# Reading a nanobody's interface with the UPF0102 protein BABL1_gene_376

The starting design is a 121-residue nanobody that rests CDR2 against a helix of its target, the UPF0102 protein BABL1_gene_376, and runs CDR3 along a target strand. All structures and outcomes here are computed predictions, untested by experiment.

Target: MKDKITLGLEGENLVAQYLEDKGFEIIDKNYRTKYGEIDIIARNNDLISFVEVKLRQNPKFYLSDLISLSKQNKIIRTALNYTMVKGLSNYILRFDVALVEVFNDTVNINYIENAFTKLD

Starting design: QVQLQESGGGLVQPGGSLRLSCAASGRTFNILGASWFRQAPGKEREFVAVAGLIYDEAFYADSVQGRFTVSRDDAKNTVYLQMNSLKPEDTAVYYCAIQVLRGGLISPAYWGQGTQVTVSA

The two are predicted to dock like this:
Amino acid sequence: MKDKITLGLEGENLVAQYLEDKGFEIIDKNYRTKYGEIDIIARNNDLISFVEVKLRQNPKFYLSDLISLSKQNKIIRTALNYTMVKGLSNYILRFDVALVEVFNDTVNINYIENAFTKLD
Amino acid sequence: QVQLQESGGGLVQPGGSLRLSCAASGRTFNILGASWFRQAPGKEREFVAVAGLIYDEAFYADSVQGRFTVSRDDAKNTVYLQMNSLKPEDTAVYYCAIQVLRGGLISPAYWGQGTQVTVSA
Repeated sequence: MKDKITLGLEGENLVAQYLEDKGFEIIDKNYRTKYGEIDIIARNNDLISFVEVKLRQNPKFYLSDLISLSKQNKIIRTALNYTMVKGLSNYILRFDVALVEVFNDTVNINYIENAFTKLD
Repeated sequence: QVQLQESGGGLVQPGGSLRLSCAASGRTFNILGASWFRQAPGKEREFVAVAGLIYDEAFYADSVQGRFTVSRDDAKNTVYLQMNSLKPEDTAVYYCAIQVLRGGLISPAYWGQGTQVTVSA
């Protein structure tokens, strides 16, 4: 069984590969500001996806248990800052969650597009 | 559609002040990003300030920090830029832009037509 730090790094790399296989270009990773951080930033056509990666060695928790409204707001704020600084304000921005589920040394990615609909 | 109209530009002497307004009309609910950009002749458009992200925090370009104040009046769907201690380097067309949250997505920016600010002796 790999340690938690190694599993976390592998989980983010697996999600990046998953996104590339779906036709996304990975344009940044681990973007940090004083407002928060974003694990993966990926682009496909006129869309930029801001992806939160959650590692779960016990994958019985649901999205509502994992991403608080406070965390969602921090991610949104960081994404707006990113696009303003990088001159990307003419893209549609989407917020996704990738659950990296580890059970009996089996790894699954449960990818949730548009995960932050409660703020609408 | 969202429509934006800037106003309040003009000619001012160095050290003077101006207040820009940006009135939004149309479908403006859930505005998350309300910002000001400027473009001097022969230069690319640059970020100036963004009003009130989710925690009421404003952010400014380094070149205007401490001199400019951005604010918003959601009841009037209006964004303001108070510009103090103006310098000739602030001469530009000023544009407002907004982004809205709709269905969990943030829209591309909607842009106004711009208002000219000229700072000269």

Numbering is sequential along each chain, not an antibody scheme, and residues belong to the binder unless marked as the target's. Phe47 and Val50 touch target Met84, while Ile106 contacts target Leu80, Leu93 and Phe95 and pairs backbones with target Leu93.

## 1. Positions 55 and 109

Does p.Tyr55Phe/p.Ala109Leu give better affinity than the starting design has? Yes, predicted affinity improves, making this variant the incumbent, the design to build on and beat.

Without its hydroxyl, ring 55 keeps target Arg77 and trades target Asn73 for Leu80, plausibly a better hydrophobic match. Leu109 preserves alanine's backbone hydrogen bond with target Ser89. Either substitution could be responsible.

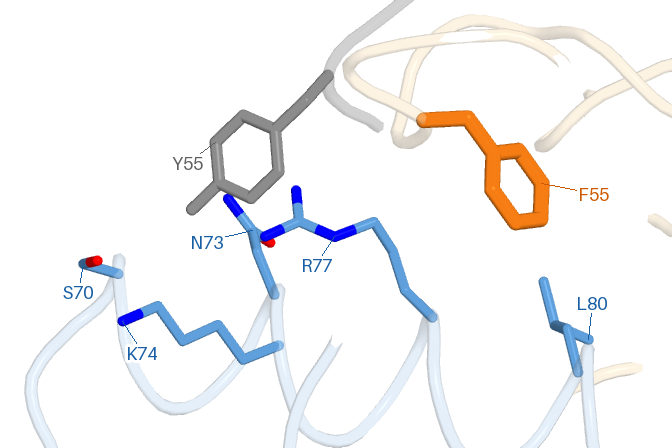
Here p.Tyr55Phe appears with the old side chain gray, the new orange, and target residues including Asn73, Arg77 and Leu80 blue. Here and below, any dashes link polar atoms that lie close in one sampled model; the text goes by what most predictions agree on, which may be fewer bonds.

## 2. Positions 56, 59, 104 and 108

Is p.Asp56Ser/p.Phe59Leu/p.Gly104Leu/p.Pro108Ser a stronger or weaker binder than the incumbent? Much weaker, as modelled.

Ser56 loses the salt bridge to target Arg77, and Ser108 replaces proline's packing along target Asn90 to Ile92 with a hydrogen bond. The pose shifts, with Leu59 leaving target Asn81 for Lys34 and Leu104 reaching target Lys118. Lost charge pairing and loop rigidity may both matter.

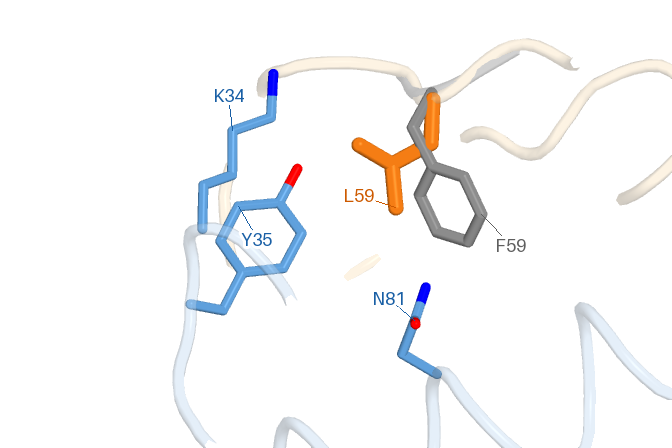
The p.Phe59Leu site beside target Lys34, Tyr35 and Asn81, with the old binder superimposed on the new pose.

## 3. Positions 54, 99, 106 and 109

How does p.Ile54Gln/p.Gln99Leu/p.Ile106Tyr/p.Leu109Met rate for predicted binding? Very harmful, most likely.

Gln54 surrenders isoleucine's packing against target Ile76 and Arg77. Leu99, Tyr106 and Met109 find new contacts in a shifted pose, but backbone pairing with target Leu93 and Ser89 disappears. Extra packing apparently cannot compensate.

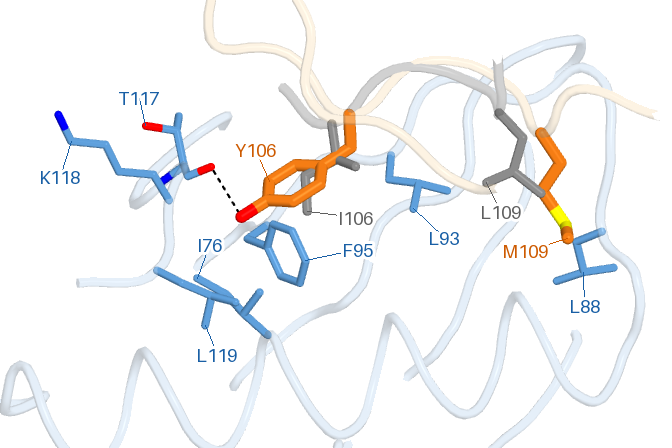
The p.Ile106Tyr/p.Leu109Met sites with target Ile76, Leu88, Leu93 and Phe95.

## 4. Positions 56 and 104

Is p.Asp56Asn/p.Gly104Leu worse at binding than the incumbent? Yes, it is predicted to be far worse.

Neutral Asn56 cannot keep the salt bridge to target Arg77. Where glycine only grazes target Leu93 and Thr117, Leu104 engages them, but the binder moves and Phe47 leaves target Met84. Lost charge or added bulk could be the cause.

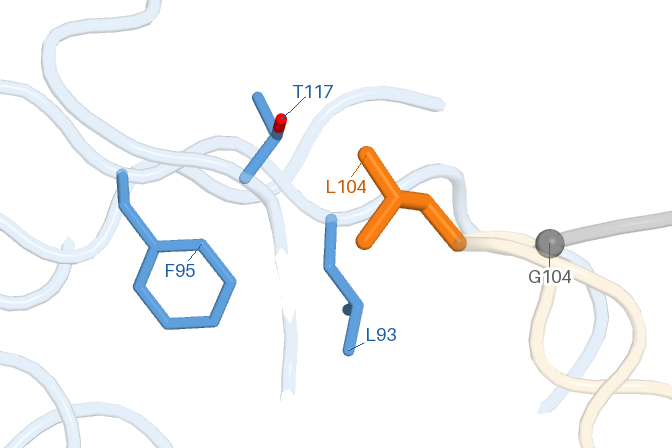
The p.Gly104Leu site with target Leu93, Phe95 and Thr117, the old binder overlaid on the new pose.

## 5. Positions 30, 52, 57 and 99

Would p.Asn30Gly/p.Gly52Tyr/p.Glu57Asp/p.Gln99Arg make binding worse or better? Better, by prediction, and this variant becomes the incumbent.

Unlike glycine, Tyr52 lies against target Leu80 and Asn81, hydrogen bonding to the latter's side chain and backbone. The shorter acid at 57 switches its salt bridge from target Lys34 to Arg77. Arg99 replaces a scarcely engaged glutamine and bonds to the backbone of target Leu88 and Tyr91, a natural role for its branched hydrogen bond donor. Position 30 has no lasting contact either way, and the individual contributions remain unresolved.

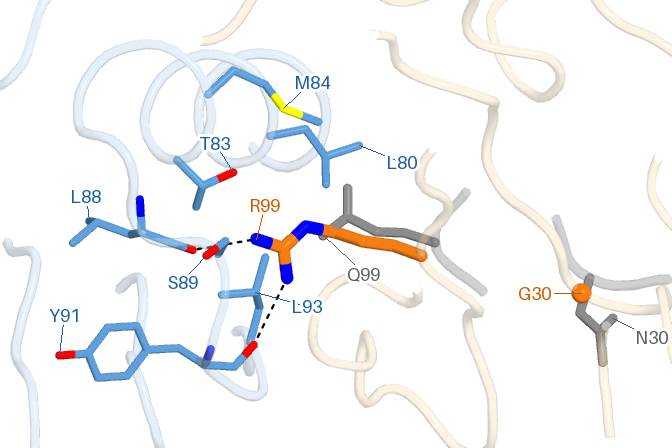
The p.Gln99Arg/p.Asn30Gly sites with target Leu88, Tyr91 and Leu93.

## 6. Positions 106 and 107

Does p.Ile106Thr/p.Ser107Phe improve on the incumbent's affinity? No, computed affinity is far poorer.

Thr106 retains backbone pairing with target Leu93 but loses target Leu80 and Phe95. Position 107 only brushes target Tyr91 before and after, so the likelier cause is a smaller, polar residue at hydrophobic site 106.

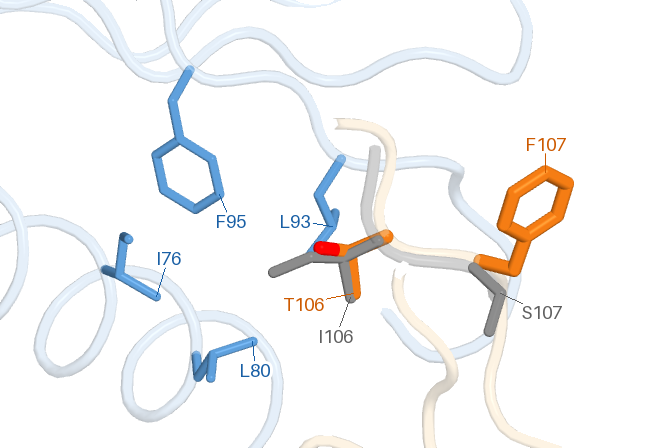
The p.Ile106Thr/p.Ser107Phe sites with target Leu80, Leu93 and Phe95.

## 7. Positions 52, 55, 99 and 109

Is p.Tyr52Gly/p.Phe55Tyr/p.Arg99His/p.Leu109Ala stronger or weaker than the incumbent? Its expected binding is far weaker.

Three positions revert to their starting residues, removing the ring against target Asn81, and histidine probably lacks arginine's reach toward target Leu88. The variant cannot be placed reliably, so its contacts are unknown.

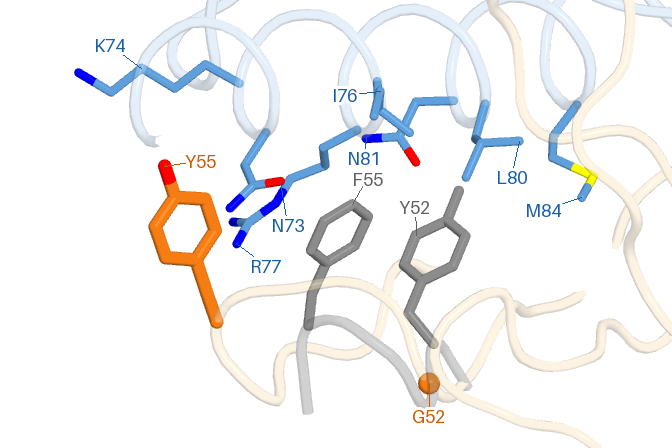
The p.Phe55Tyr/p.Tyr52Gly sites, overlaid on the earlier pose, with target Arg77, Leu80 and Asn81.

## 8. Positions 57, 99, 104 and 106

How does p.Asp57Gln/p.Arg99Ser/p.Gly104Val/p.Ile106Phe rate as a modification? Most likely very damaging to modelled binding.

It removes the charge facing target Arg77 and the arginine reaching the target backbone, while enlarging two CDR3 residues. No dependable pose emerges to show which matters.

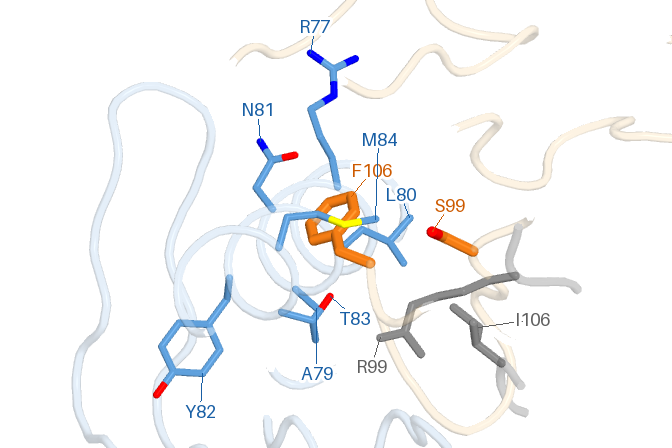
The p.Ile106Phe/p.Arg99Ser sites, overlaid on the earlier pose, with target Leu80, Thr83 and Met84.

## 9. Positions 57 and 99

Does p.Asp57Ser/p.Arg99Lys bind worse than the incumbent? Yes, according to the prediction.

Ser57 abandons the salt bridge to target Arg77. Lys99 stays positive but bonds to the backbone of target Ser89 instead of Leu88 and Tyr91, hinting that shape matters alongside charge.

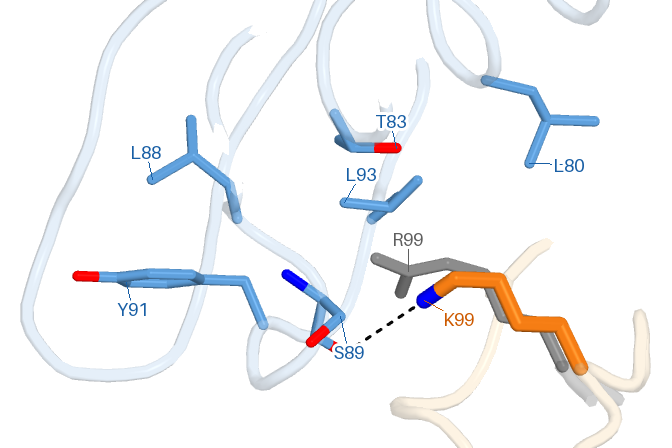
The p.Arg99Lys site with target Leu88, Ser89 and Tyr91.

## 10. Positions 52 and 104

Would p.Tyr52Glu/p.Gly104Ile leave binding worse or better? Worse, as computed.

Glu52 gains a salt bridge to target Arg77 but forfeits tyrosine's packing and hydrogen bonds. Ile104 now touches target Asn114, while Gly103 loses its bond to that residue. The new contacts seem a poor exchange.

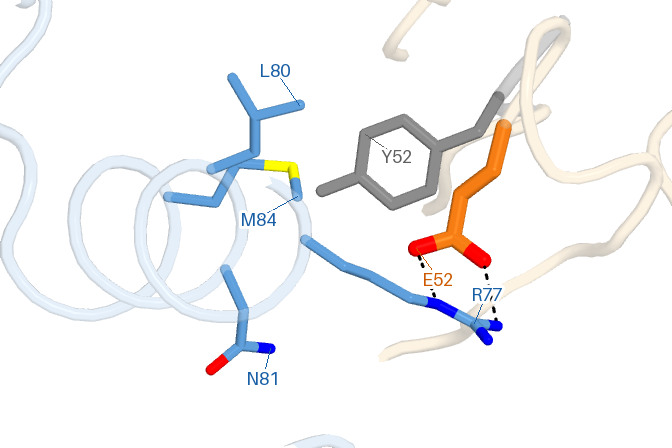
The p.Tyr52Glu site with target Arg77, Leu80 and Asn81.

## 11. Positions 57 and 59

Does p.Asp57Tyr/p.Phe59Tyr give better affinity than the incumbent has? No, predicted affinity is poorer.

Tyr57 still touches target Arg77 but cannot pair charges with it. Tyr59 leaves target Asn81 and Val85 for Tyr35, and Tyr52 loses its hydrogen bonds, suggesting a looser hold on the helix.

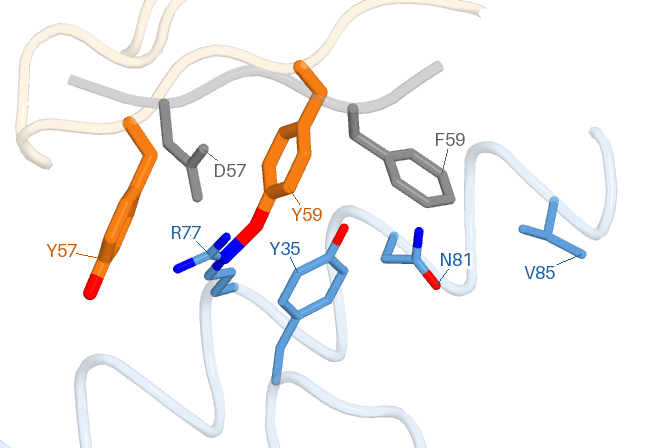
The p.Phe59Tyr/p.Asp57Tyr sites with target Tyr35, Arg77, Asn81 and Val85.

## 12. Positions 52 and 104

Is p.Tyr52Val/p.Gly104Ser a stronger or weaker binder than the incumbent? Much weaker, by prediction.

Val52 keeps target Leu80 but lacks a hydroxyl for target Asn81. Ser104 bonds to target Asn114 as Gly103 lets go, and Ile106 loses target Leu80. Both loops may therefore contribute.

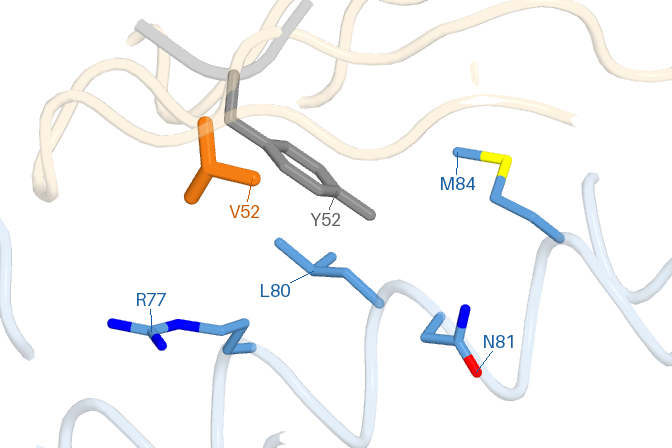
The p.Tyr52Val site with target Leu80, Asn81 and Met84.

## 13. Positions 52 and 103

How does p.Tyr52Asn/p.Gly103Phe rate for computed binding? Probably very harmful.

Asn52, though capable of hydrogen bonding, holds none of tyrosine's contacts, perhaps for lack of reach. Phe103 keeps glycine's backbone bond to target Asn114 without adding packing, and Ile106 again loses target Leu80.

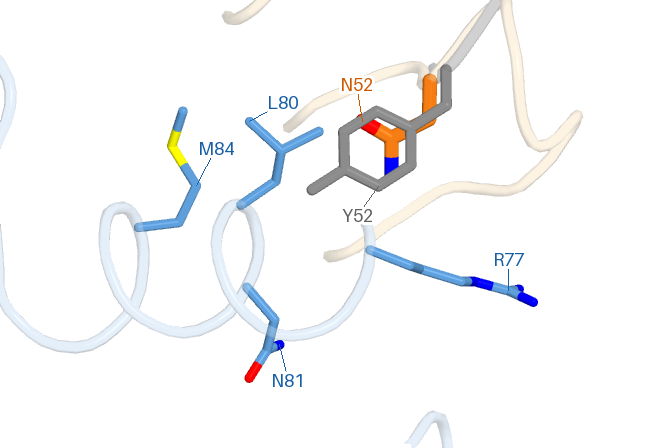
The p.Tyr52Asn site with target Leu80, Asn81 and Met84.

## 14. Positions 52, 57, 106 and 108

Is p.Tyr52Thr/p.Asp57Tyr/p.Ile106Phe/p.Pro108Ile worse at binding than the incumbent? Yes, it is expected to be far worse.

The partners of target Asn81, Arg77, Phe95 and Ile92 all change, plausibly disturbing helix and strand contacts together. The pose is too uncertain to say more.

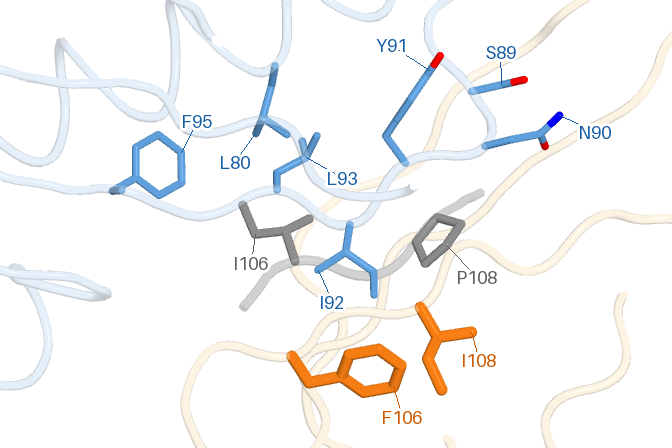
The p.Ile106Phe/p.Pro108Ile sites, overlaid on the earlier pose, with target Leu80, Ile92 and Phe95.

## 15. Positions 32 and 59

Would p.Leu32Glu/p.Phe59Pro make this a worse or better binder? Worse, as modelled.

Glu32 loses target Leu80, and Pro59 loses target Asn81 and Val85. A carboxylate probably suits that hydrophobic leucine poorly, while proline lacks phenylalanine's reach.

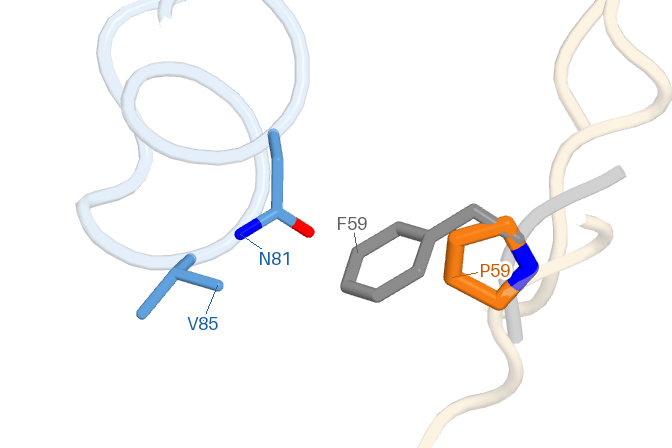
The p.Phe59Pro site with target Asn81 and Val85.

## 16. Positions 35 and 107

Does p.Ser35Thr/p.Ser107Tyr improve affinity? No, predicted affinity is about equal, so the incumbent stays.

Thr35 touches target Met84 as serine does, and Tyr107 gains packing against target Ile92. These may be offset as Phe37 leaves target Met84 and Tyr52 loses its bond to the backbone of target Asn81.

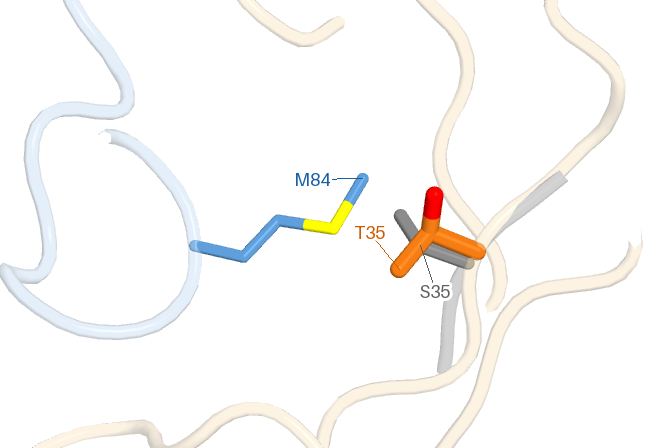
The p.Ser35Thr site with target Met84.

## What the predictions favor

The best design is variant 5, carrying p.Asn30Gly/p.Gly52Tyr/p.Tyr55Phe/p.Glu57Asp/p.Gln99Arg/p.Ala109Leu. Its interface is confidently modelled, and its predicted binding is far better than the starting design's.

Final design: QVQLQESGGGLVQPGGSLRLSCAASGRTFGILGASWFRQAPGKEREFVAVAYLIFDDAFYADSVQGRFTVSRDDAKNTVYLQMNSLKPEDTAVYYCAIRVLRGGLISPLYWGQGTQVTVSA

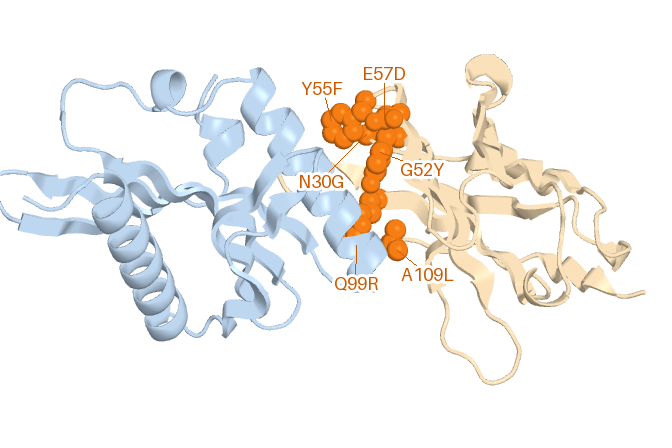
The final complex, with the target pale blue, the binder pale orange and side chains changed from the start as orange spheres.

Along the target helix, the predictions favor Tyr52 for packing and hydrogen bonding at target Asn81, Asp57 opposite target Arg77, and hydrophobic support from Leu32, Phe37, Phe47, Phe55 and Phe59. Along the strand and adjoining loop, they favor aliphatic Ile106 flanked by Leu105 and Pro108, the long donor Arg99, and backbone pairing through positions 106 and 109. Positions 35 and 107 appear to allow some variation.

They disfavor shrinking Tyr52, removing the acids at 56 or 57, making 106 polar or aromatic, and enlarging Gly103 or Gly104. Because every variant combines substitutions, each of these preferences remains an inference.